Researcher: How does a helical binder grip a patch made largely of loops, where acidic side chains and exposed backbone sit beside hydrophobic groups? The target is the vanillic acid non-oxidative decarboxylation protein from Bacillaceae, or possibly one domain of it.

Its sequence is: MWYKNKVAWCPICNQGWVEIFKDKKTNILFVCCDECESLWEHPDLIKEVGIATSTFDFDYEIVVPSEEEIKNRGWDKYIIND

The starting 70-residue minibinder is: HDSPKVRELKRRIADIIRNIEAATRDYNARAADGSLSPEAREKLLREYQVVMAGNTRILVRLIQELRANQ

Backbone model:
Amino acid sequence: MWYKNKVAWCPICNQGWVEIFKDKKTNILFVCCDECESLWEHPDLIKEVGIATSTFDFDYEIVVPSEEEIKNRGWDKYIIND
Amino acid sequence: HDSPKVRELKRRIADIIRNIEAATRDYNARAADGSLSPEAREKLLREYQVVMAGNTRILVRLIQELRANQ
């Protein structure tokens, strides 16, 4: 089990971690569960279950953002370490 | 006699089914509150639909994986 940039345990499925990702085409950051693929536009929104969407709703090329990209957005404070 | 992978798949499937059942019970109990505003009722339904969609996606995948290992 190797998870990068995890920010919360998924409240939708209780089976995976919500992690920070990026769409390569637009460079937009988002957070998404690695199991059920529920998706939020910001880490603060994860508790708002009803606004989650899904990666299936988009034509994203999903990649892992750099540490610098995460820091520039101010999202590094959400990352759970250890 | 189940392999470790099959045992883990069965455990995860059981967990997902429990999540679905618990979410449905919670929704039914809260939806029975006659004092809910139309807005609160719509929000409650939307939340339930999101939870069901996510859990169903995993459930289908896990069942397919289980069948591929048996």
């Amino acid at each position: 089990m190797w998870y990068k940039n995890k920010v919360a345990w998924c409240p939708i499925c209780n089976q995976g971690w919500v992690e920070i990702f990026k769409d390569k085409k637009t460079n937009i950051l988002f957070v998404c569960c690695d199991e059920c693929e529920s998706l939020w536009e910001h880490p603060d929104l994860i508790k708002e279950v009803g606004i989650a969407t899904s990666t299936f709703d988009f034509d994203y090329e999903i990649v892992v953002p750099s540490e610098e990209e995460i820091k520039n957005r101010g999202w590094d404070k959400y990352i759970i370490n250890d | 006699h189940d392999s470790p992978k099959v045992r883990e798949l069965k455990r995860r499937i059981a967990d997902i089914i429990r999540n679905i059942e618990a979410a449905t019970r919670d929704y039914n109990a809260r939806a029975a509150d006659g004092s809910l505003s139309p807005e609160a009722r719509e929000k409650l339904l939307r939340e339930y639909q999101v939870v069901m969609a996510g859990n169903t996606r995993i459930l289908v995948r896990l069942i397919q994986e289980l069948r591929a290992n048996q």

Modeller: All the structures and outcomes here are computed predictions, not measurements. On binder helix 1, R12 forms a salt bridge with target E35 and a hydrogen bond to Q15. Binder I16 rests against target Q15, and N19 hydrogen-bonds to the target's C13 backbone.

On helix 2, R46, N55, R57 and R61 hydrogen-bond to the backbone of target G50, I12, C36 and E35, respectively. R61 also pairs with E35's charge, and R57 lies against target F56. Binder R46, E47 and V50 gather around target G50, with V50 reaching V49, while binder I58 covers target C13, Q15, E35 and C36.

Researcher: In the first trial, would the binder substitution G54→A help or hurt the interaction?

Modeller: Neither, really: predicted binding is about the same. Glycine on helix 2 only grazes target I12 and C36, whereas alanine's methyl group settles against C36. However, binder E47 loses contact with target G50, and R57 loses its backbone hydrogen bond, which may offset the gain. The start remains our working design, the best so far.

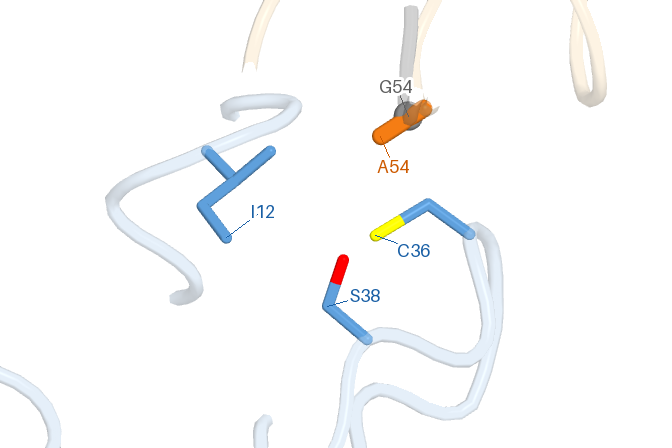
G54→A beside target I12, C36 and S38, with the old side chain gray, the new one orange and target residues blue. Here and below, any dashes link polar atoms that lie close in one sampled model; the description keeps to bonds found in a majority of the models.

Researcher: Is my colleague right that a variant with R12→N, N55→M and R61→Y binds more poorly?

Modeller: Yes, far more poorly in the prediction, with no reliable placement on the target. Both arginines that pair with target E35 are gone, as is the side chain bonded to the I12 backbone. Lost charge pairing is a plausible cause, though the substitutions aren't separated.

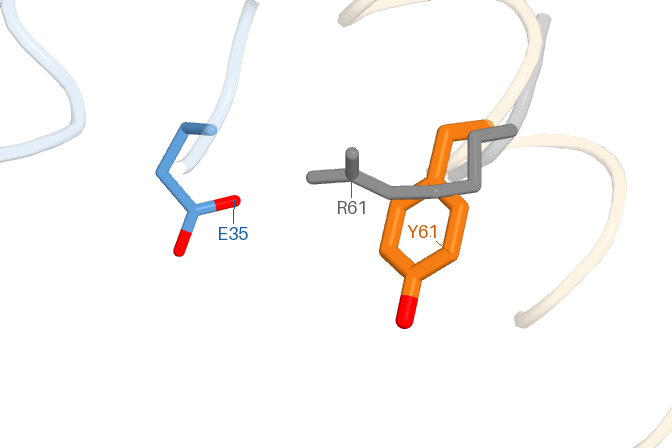
R61→Y near target E35, overlaid on the earlier design's pose.

Researcher: Do P4→E, I16→Q and N55→Y together reduce affinity?

Modeller: No, predicted affinity increases, and this becomes the working design. Q16 hydrogen-bonds to target Q15 where isoleucine only touched it, matching amide with amide. Y55 trades the bond to target I12's backbone for packing against C13. Position 4 has no lasting target contact either way. The gain comes despite binder N19, E47 and V50 letting go of target C13, G50 and V49, respectively, and this trial can't credit any one substitution.

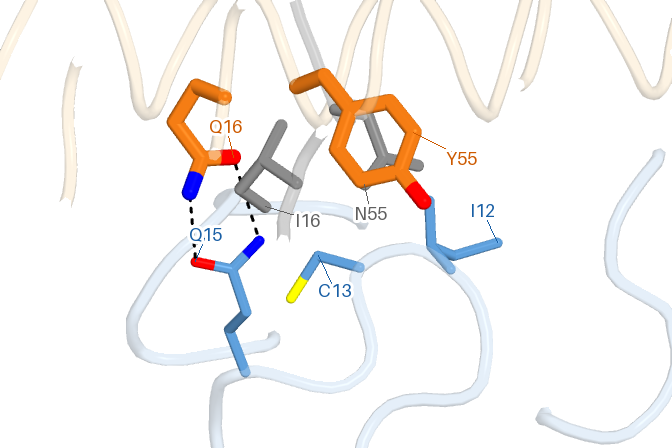
N55→Y and I16→Q with target I12, C13 and Q15.

Researcher: Would V51→M help or hurt?

Modeller: It is predicted to hurt, so valine stays. On helix 2, V51 brushes target I12 and V49, while methionine brushes only I12. The longer, more flexible chain seems to earn no extra packing, though such faint contacts explain little.

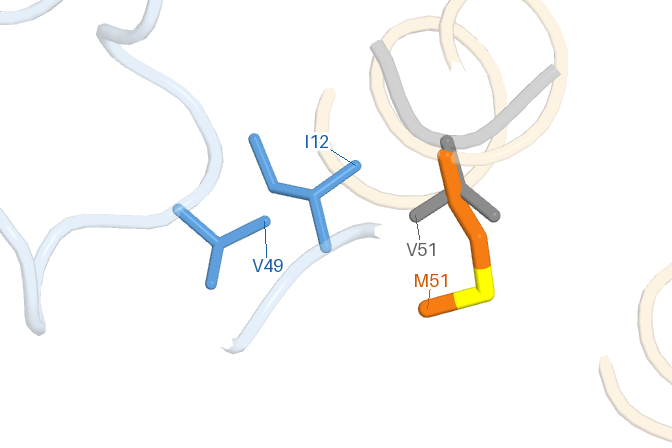
V51→M with target I12 and V49.

Researcher: My colleague thinks I20→M weakens binding. Is that true?

Modeller: No, modelled binding is stronger, and M20 is carried forward. Neither residue at this helix 1 position stays in contact with the target. Binder R57 newly lies against target S54, so the effect may be indirect.

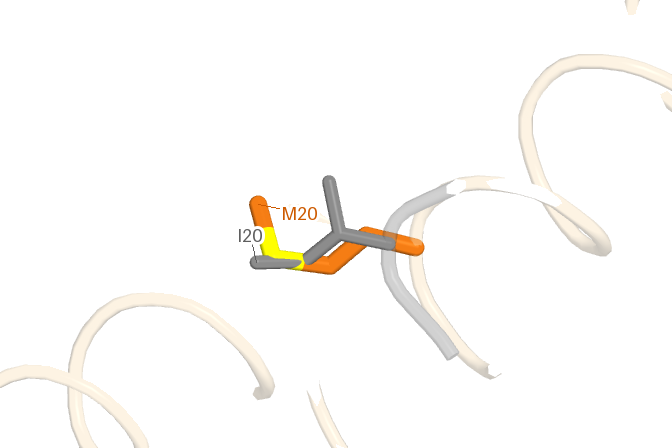
I20→M, with no target residue near enough to draw.

Researcher: Does Y55→A reduce affinity?

Modeller: Yes, predicted affinity falls sharply, and no dependable bound arrangement emerges. A methyl group probably can't replace the ring's packing against target C13. Tyrosine stays.

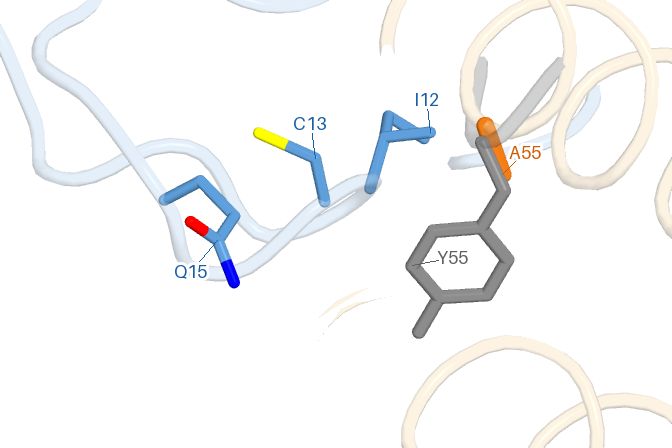
Y55→A with target I12, C13 and Q15.

Researcher: Would I58→E help or hurt the interaction?

Modeller: Hurt, and badly, according to the prediction, which leaves the binder's position uncertain. I58 sits against target C13, E35 and C36. Glutamate would replace that hydrophobic cover with a negative charge beside E35, probably adding repulsion to the cost of shedding water.

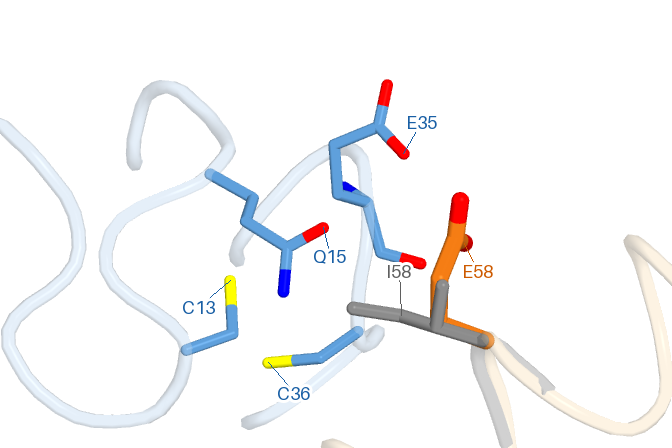
I58→E overlaid on the earlier pose, with target C13, Q15, E35 and C36.

Researcher: The next trial combines R12→A, R46→H and E47→I. My colleague expects poorer binding. Do you agree?

Modeller: Yes, computed binding is far poorer, without a convincing complex. In the working design, R12 pairs with target E35, R46 touches target G50, and E47 now rests on target V49. Losing the salt bridge could matter, but so could either helix 2 change.

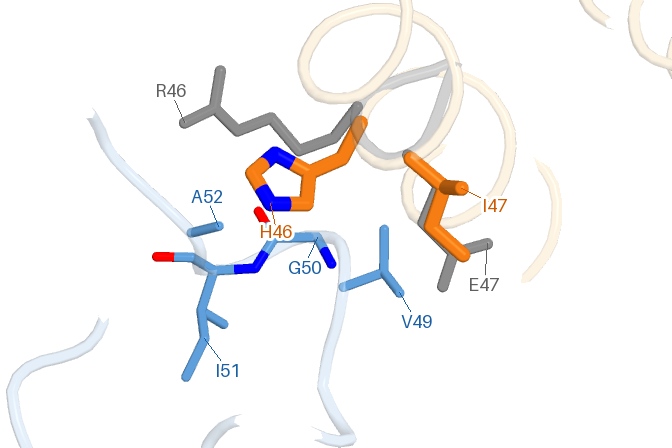
E47→I and R46→H on the earlier pose, near target V49, G50, I51 and A52.

Researcher: Do R12→N, Q16→L and Y55→F lower affinity?

Modeller: Yes, expected affinity drops a long way, and the new contacts can't be trusted. Asparagine lacks the charge to pair with target E35, leucine can't hydrogen-bond to target Q15, and phenylalanine keeps the ring that meets target C13 but lacks the hydroxyl. Their separate costs are unknown, and none is kept.

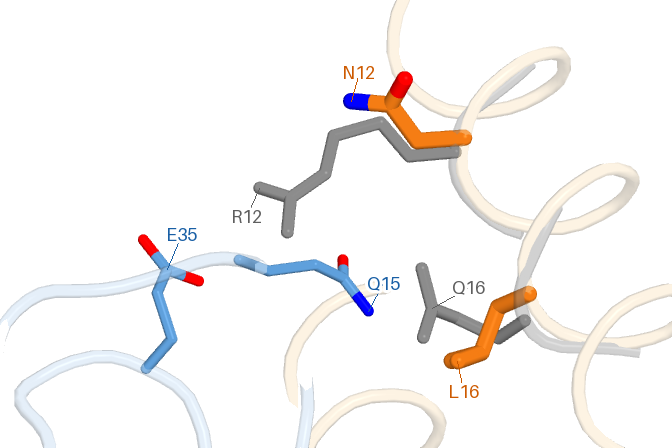
R12→N and Q16→L on the earlier pose, with target Q15 and E35.

Researcher: Would A53→G help or hurt?

Modeller: It helps in the prediction, and G53 joins the working design. Neither residue at this helix 2 position touches the target consistently, so the contacts don't explain the gain. Glycine usually destabilizes a helix, which makes this a poor basis for a general rule.

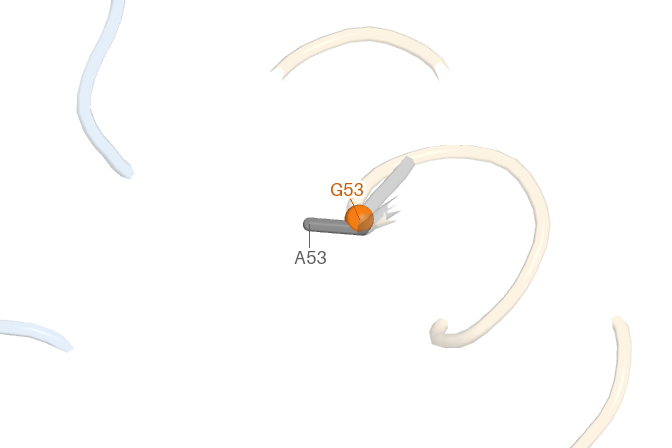
A53→G, with no target residue close enough to show.

Researcher: Is it true, as my colleague suspects, that R46→Q, V50→F and I58→N weaken binding?

Modeller: Yes, modelled binding is much weaker, with no settled pose. R46 only skims target G50 by now, but V50 nestles against target I12, V49 and G50. Phenylalanine may crowd that spot, while asparagine would put a polar amide where I58 covers the target cysteines. The blame can't be divided here.

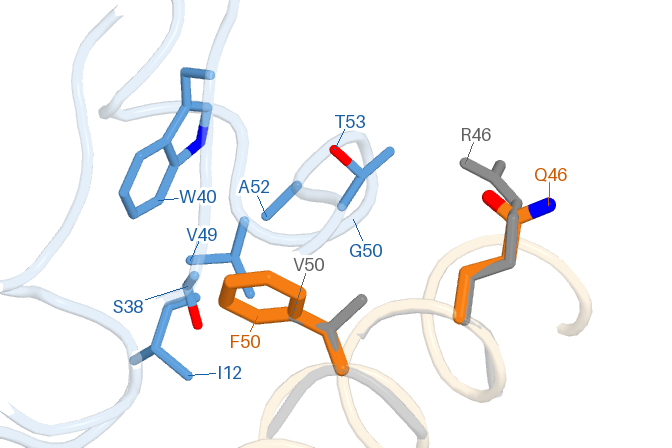
V50→F and R46→Q on the earlier pose, with target residues including I12, V49 and G50.

Researcher: Does E47→R reduce affinity?

Modeller: Yes, predicted affinity decreases greatly, and the binder has no clear placement. E47 lies against target V49 without a salt bridge, so the contacts don't account for so large a loss. Arginine's length or reversed charge might disturb this end of the interface, where binder R46 is already positive.

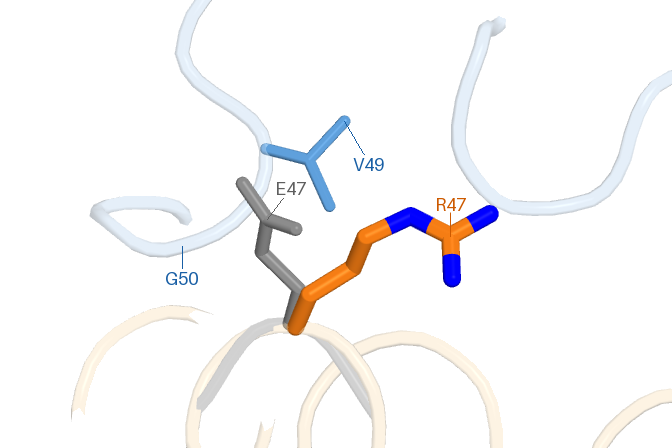
E47→R on the earlier pose, beside target V49 and G50.

Researcher: Would I58→V help or hurt?

Modeller: It hurts predicted binding severely. Valine still meets target E35 and C36 but, being one carbon smaller, no longer reaches C13. Together with the glutamate trial, this suggests that position 58 needs both hydrophobic character and enough reach.

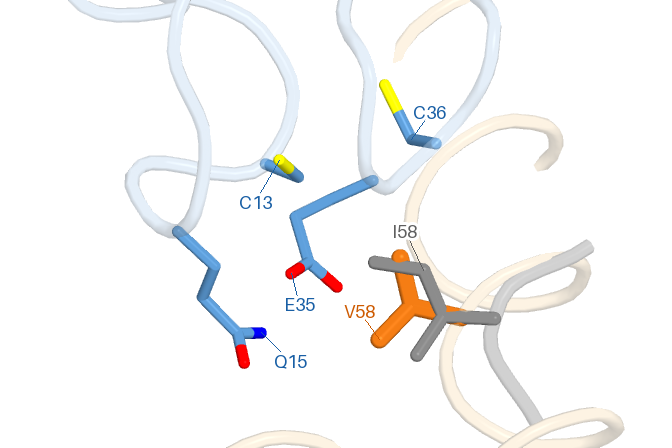
I58→V with target C13, Q15, E35 and C36.

Researcher: My colleague expects weaker binding from K5→I, V50→S and G54→K. What is your view?

Modeller: The prediction agrees: binding is far weaker, and the complex is unresolved. K5, on helix 1, has no regular target contact. Serine would give up V50's hydrophobic surface, and lysine would need room where G54 passes close to target I12 and C36. Either could contribute, but neither is isolated.

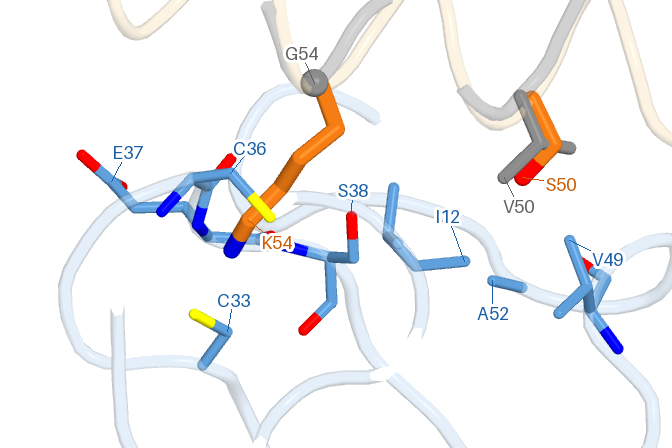
V50→S and G54→K on the earlier pose, with target residues including I12, C36 and V49.

Researcher: Does Y55→N, restoring the starting residue, reduce affinity?

Modeller: Yes, computed affinity falls steeply. Asparagine recovers its hydrogen bond to target I12's backbone but gives up the packing against C13. As with alanine, the likely lesson is that a large packing surface matters here, and the hydrogen bond doesn't make up for it.

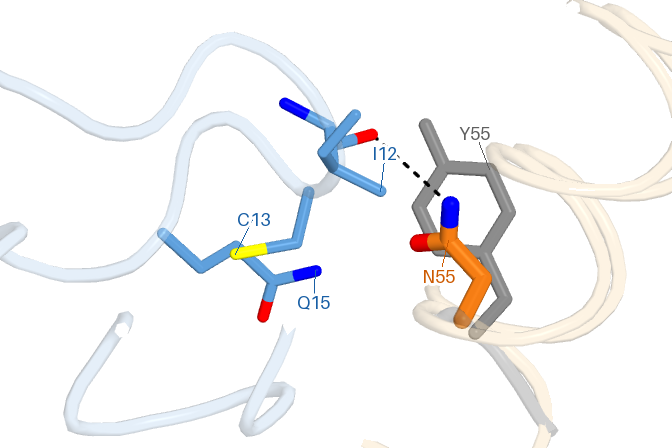
Y55→N with target I12, C13 and Q15.

Researcher: Would R12→A alone help or hurt?

Modeller: It is predicted to hurt greatly, leaving no trustworthy pose. Alanine can't form the salt bridge with target E35, and binder R61 apparently doesn't suffice alone. Losing R12 could therefore explain the earlier combinations that replace it, although that doesn't clear their other substitutions.

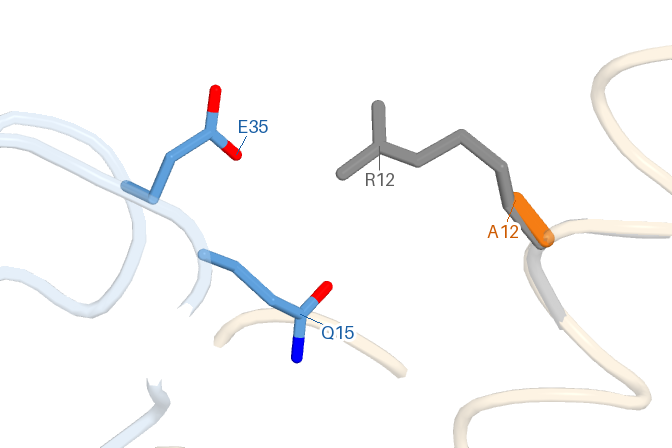
R12→A on the earlier pose, with target Q15 and E35.

Researcher: Does a variant with R46→N, V50→W and V51→L bind more poorly, as my colleague thinks?

Modeller: Yes, it is expected to bind far more poorly, and its contacts are uncertain. R46 and V51 touch the target only lightly, whereas V50 fits against I12, V49 and G50. Tryptophan may be too bulky there, but it arrives with other changes.

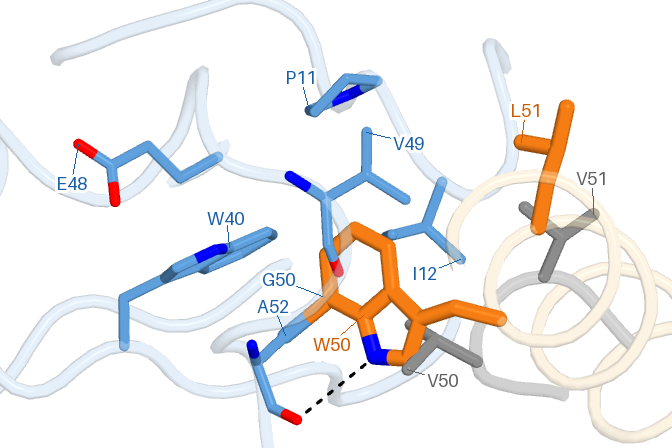
V50→W and V51→L with target residues including I12, W40, V49 and G50.

Researcher: Do R46→K, R57→K and I58→E reduce affinity?

Modeller: Yes, predicted affinity is much lower, with no credible docking. R46 merely grazes target G50, but R57 hydrogen-bonds to target S38 and the C36 backbone while lying against S54 and F56. Lysine keeps the charge but lacks arginine's flat, branched hydrogen-bonding group. Since I58→E is very damaging alone, the lysines can't be judged.

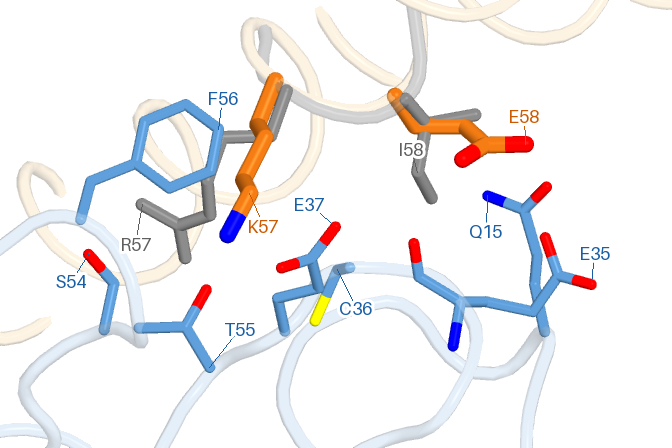
R57→K and I58→E on the earlier pose, with target residues including E35, C36, S54 and F56.

Researcher: Which design comes out best overall?

Modeller: The working design carrying P4→E, I16→Q, I20→M, A53→G and N55→Y. Its predicted binding is far better than the start's, and its interface is modelled with confidence.

Its sequence is: HDSEKVRELKRRIADQIRNMEAATRDYNARAADGSLSPEAREKLLREYQVVMGGYTRILVRLIQELRANQ

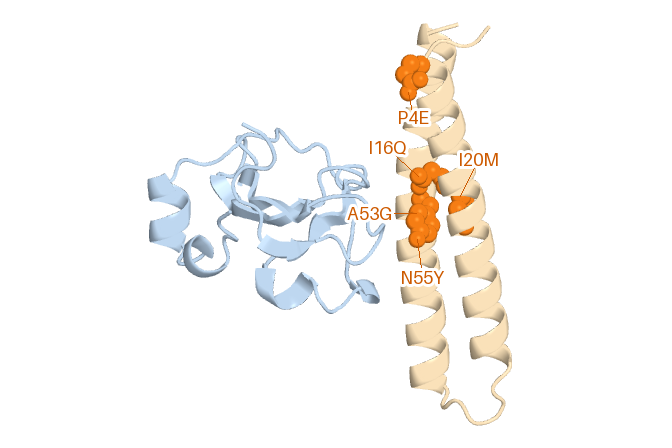
The whole final complex, with the target pale blue, the binder pale orange and side chains that differ from the start as orange spheres.

Researcher: What does this target want from a binder?

Modeller: The predictions favor substantial packing over target C13 and C36, with positive charge beside E35. Single substitutions give the firmest support for binder Y55's aromatic ring, I58's full hydrophobic reach and R12's salt bridge. They also favor glutamate over arginine at 47 and valine over methionine at 51.

The modelled interface also uses binder R61 at target E35, Q16's amide at target Q15, R57 along target C36, S38, S54 and F56, and compact, hydrophobic V50 against target I12, V49 and G50. Those preferences are less certain, because these positions change only in combinations. Binder M20 and G53 are favored without any steady target contact.

The predictions argue against shrinking 55 or 58, putting an acid at 58, removing the charge at 12 or reversing it at 47. More tentatively, they favor keeping bulky or polar side chains out of 50 and keeping 54 small.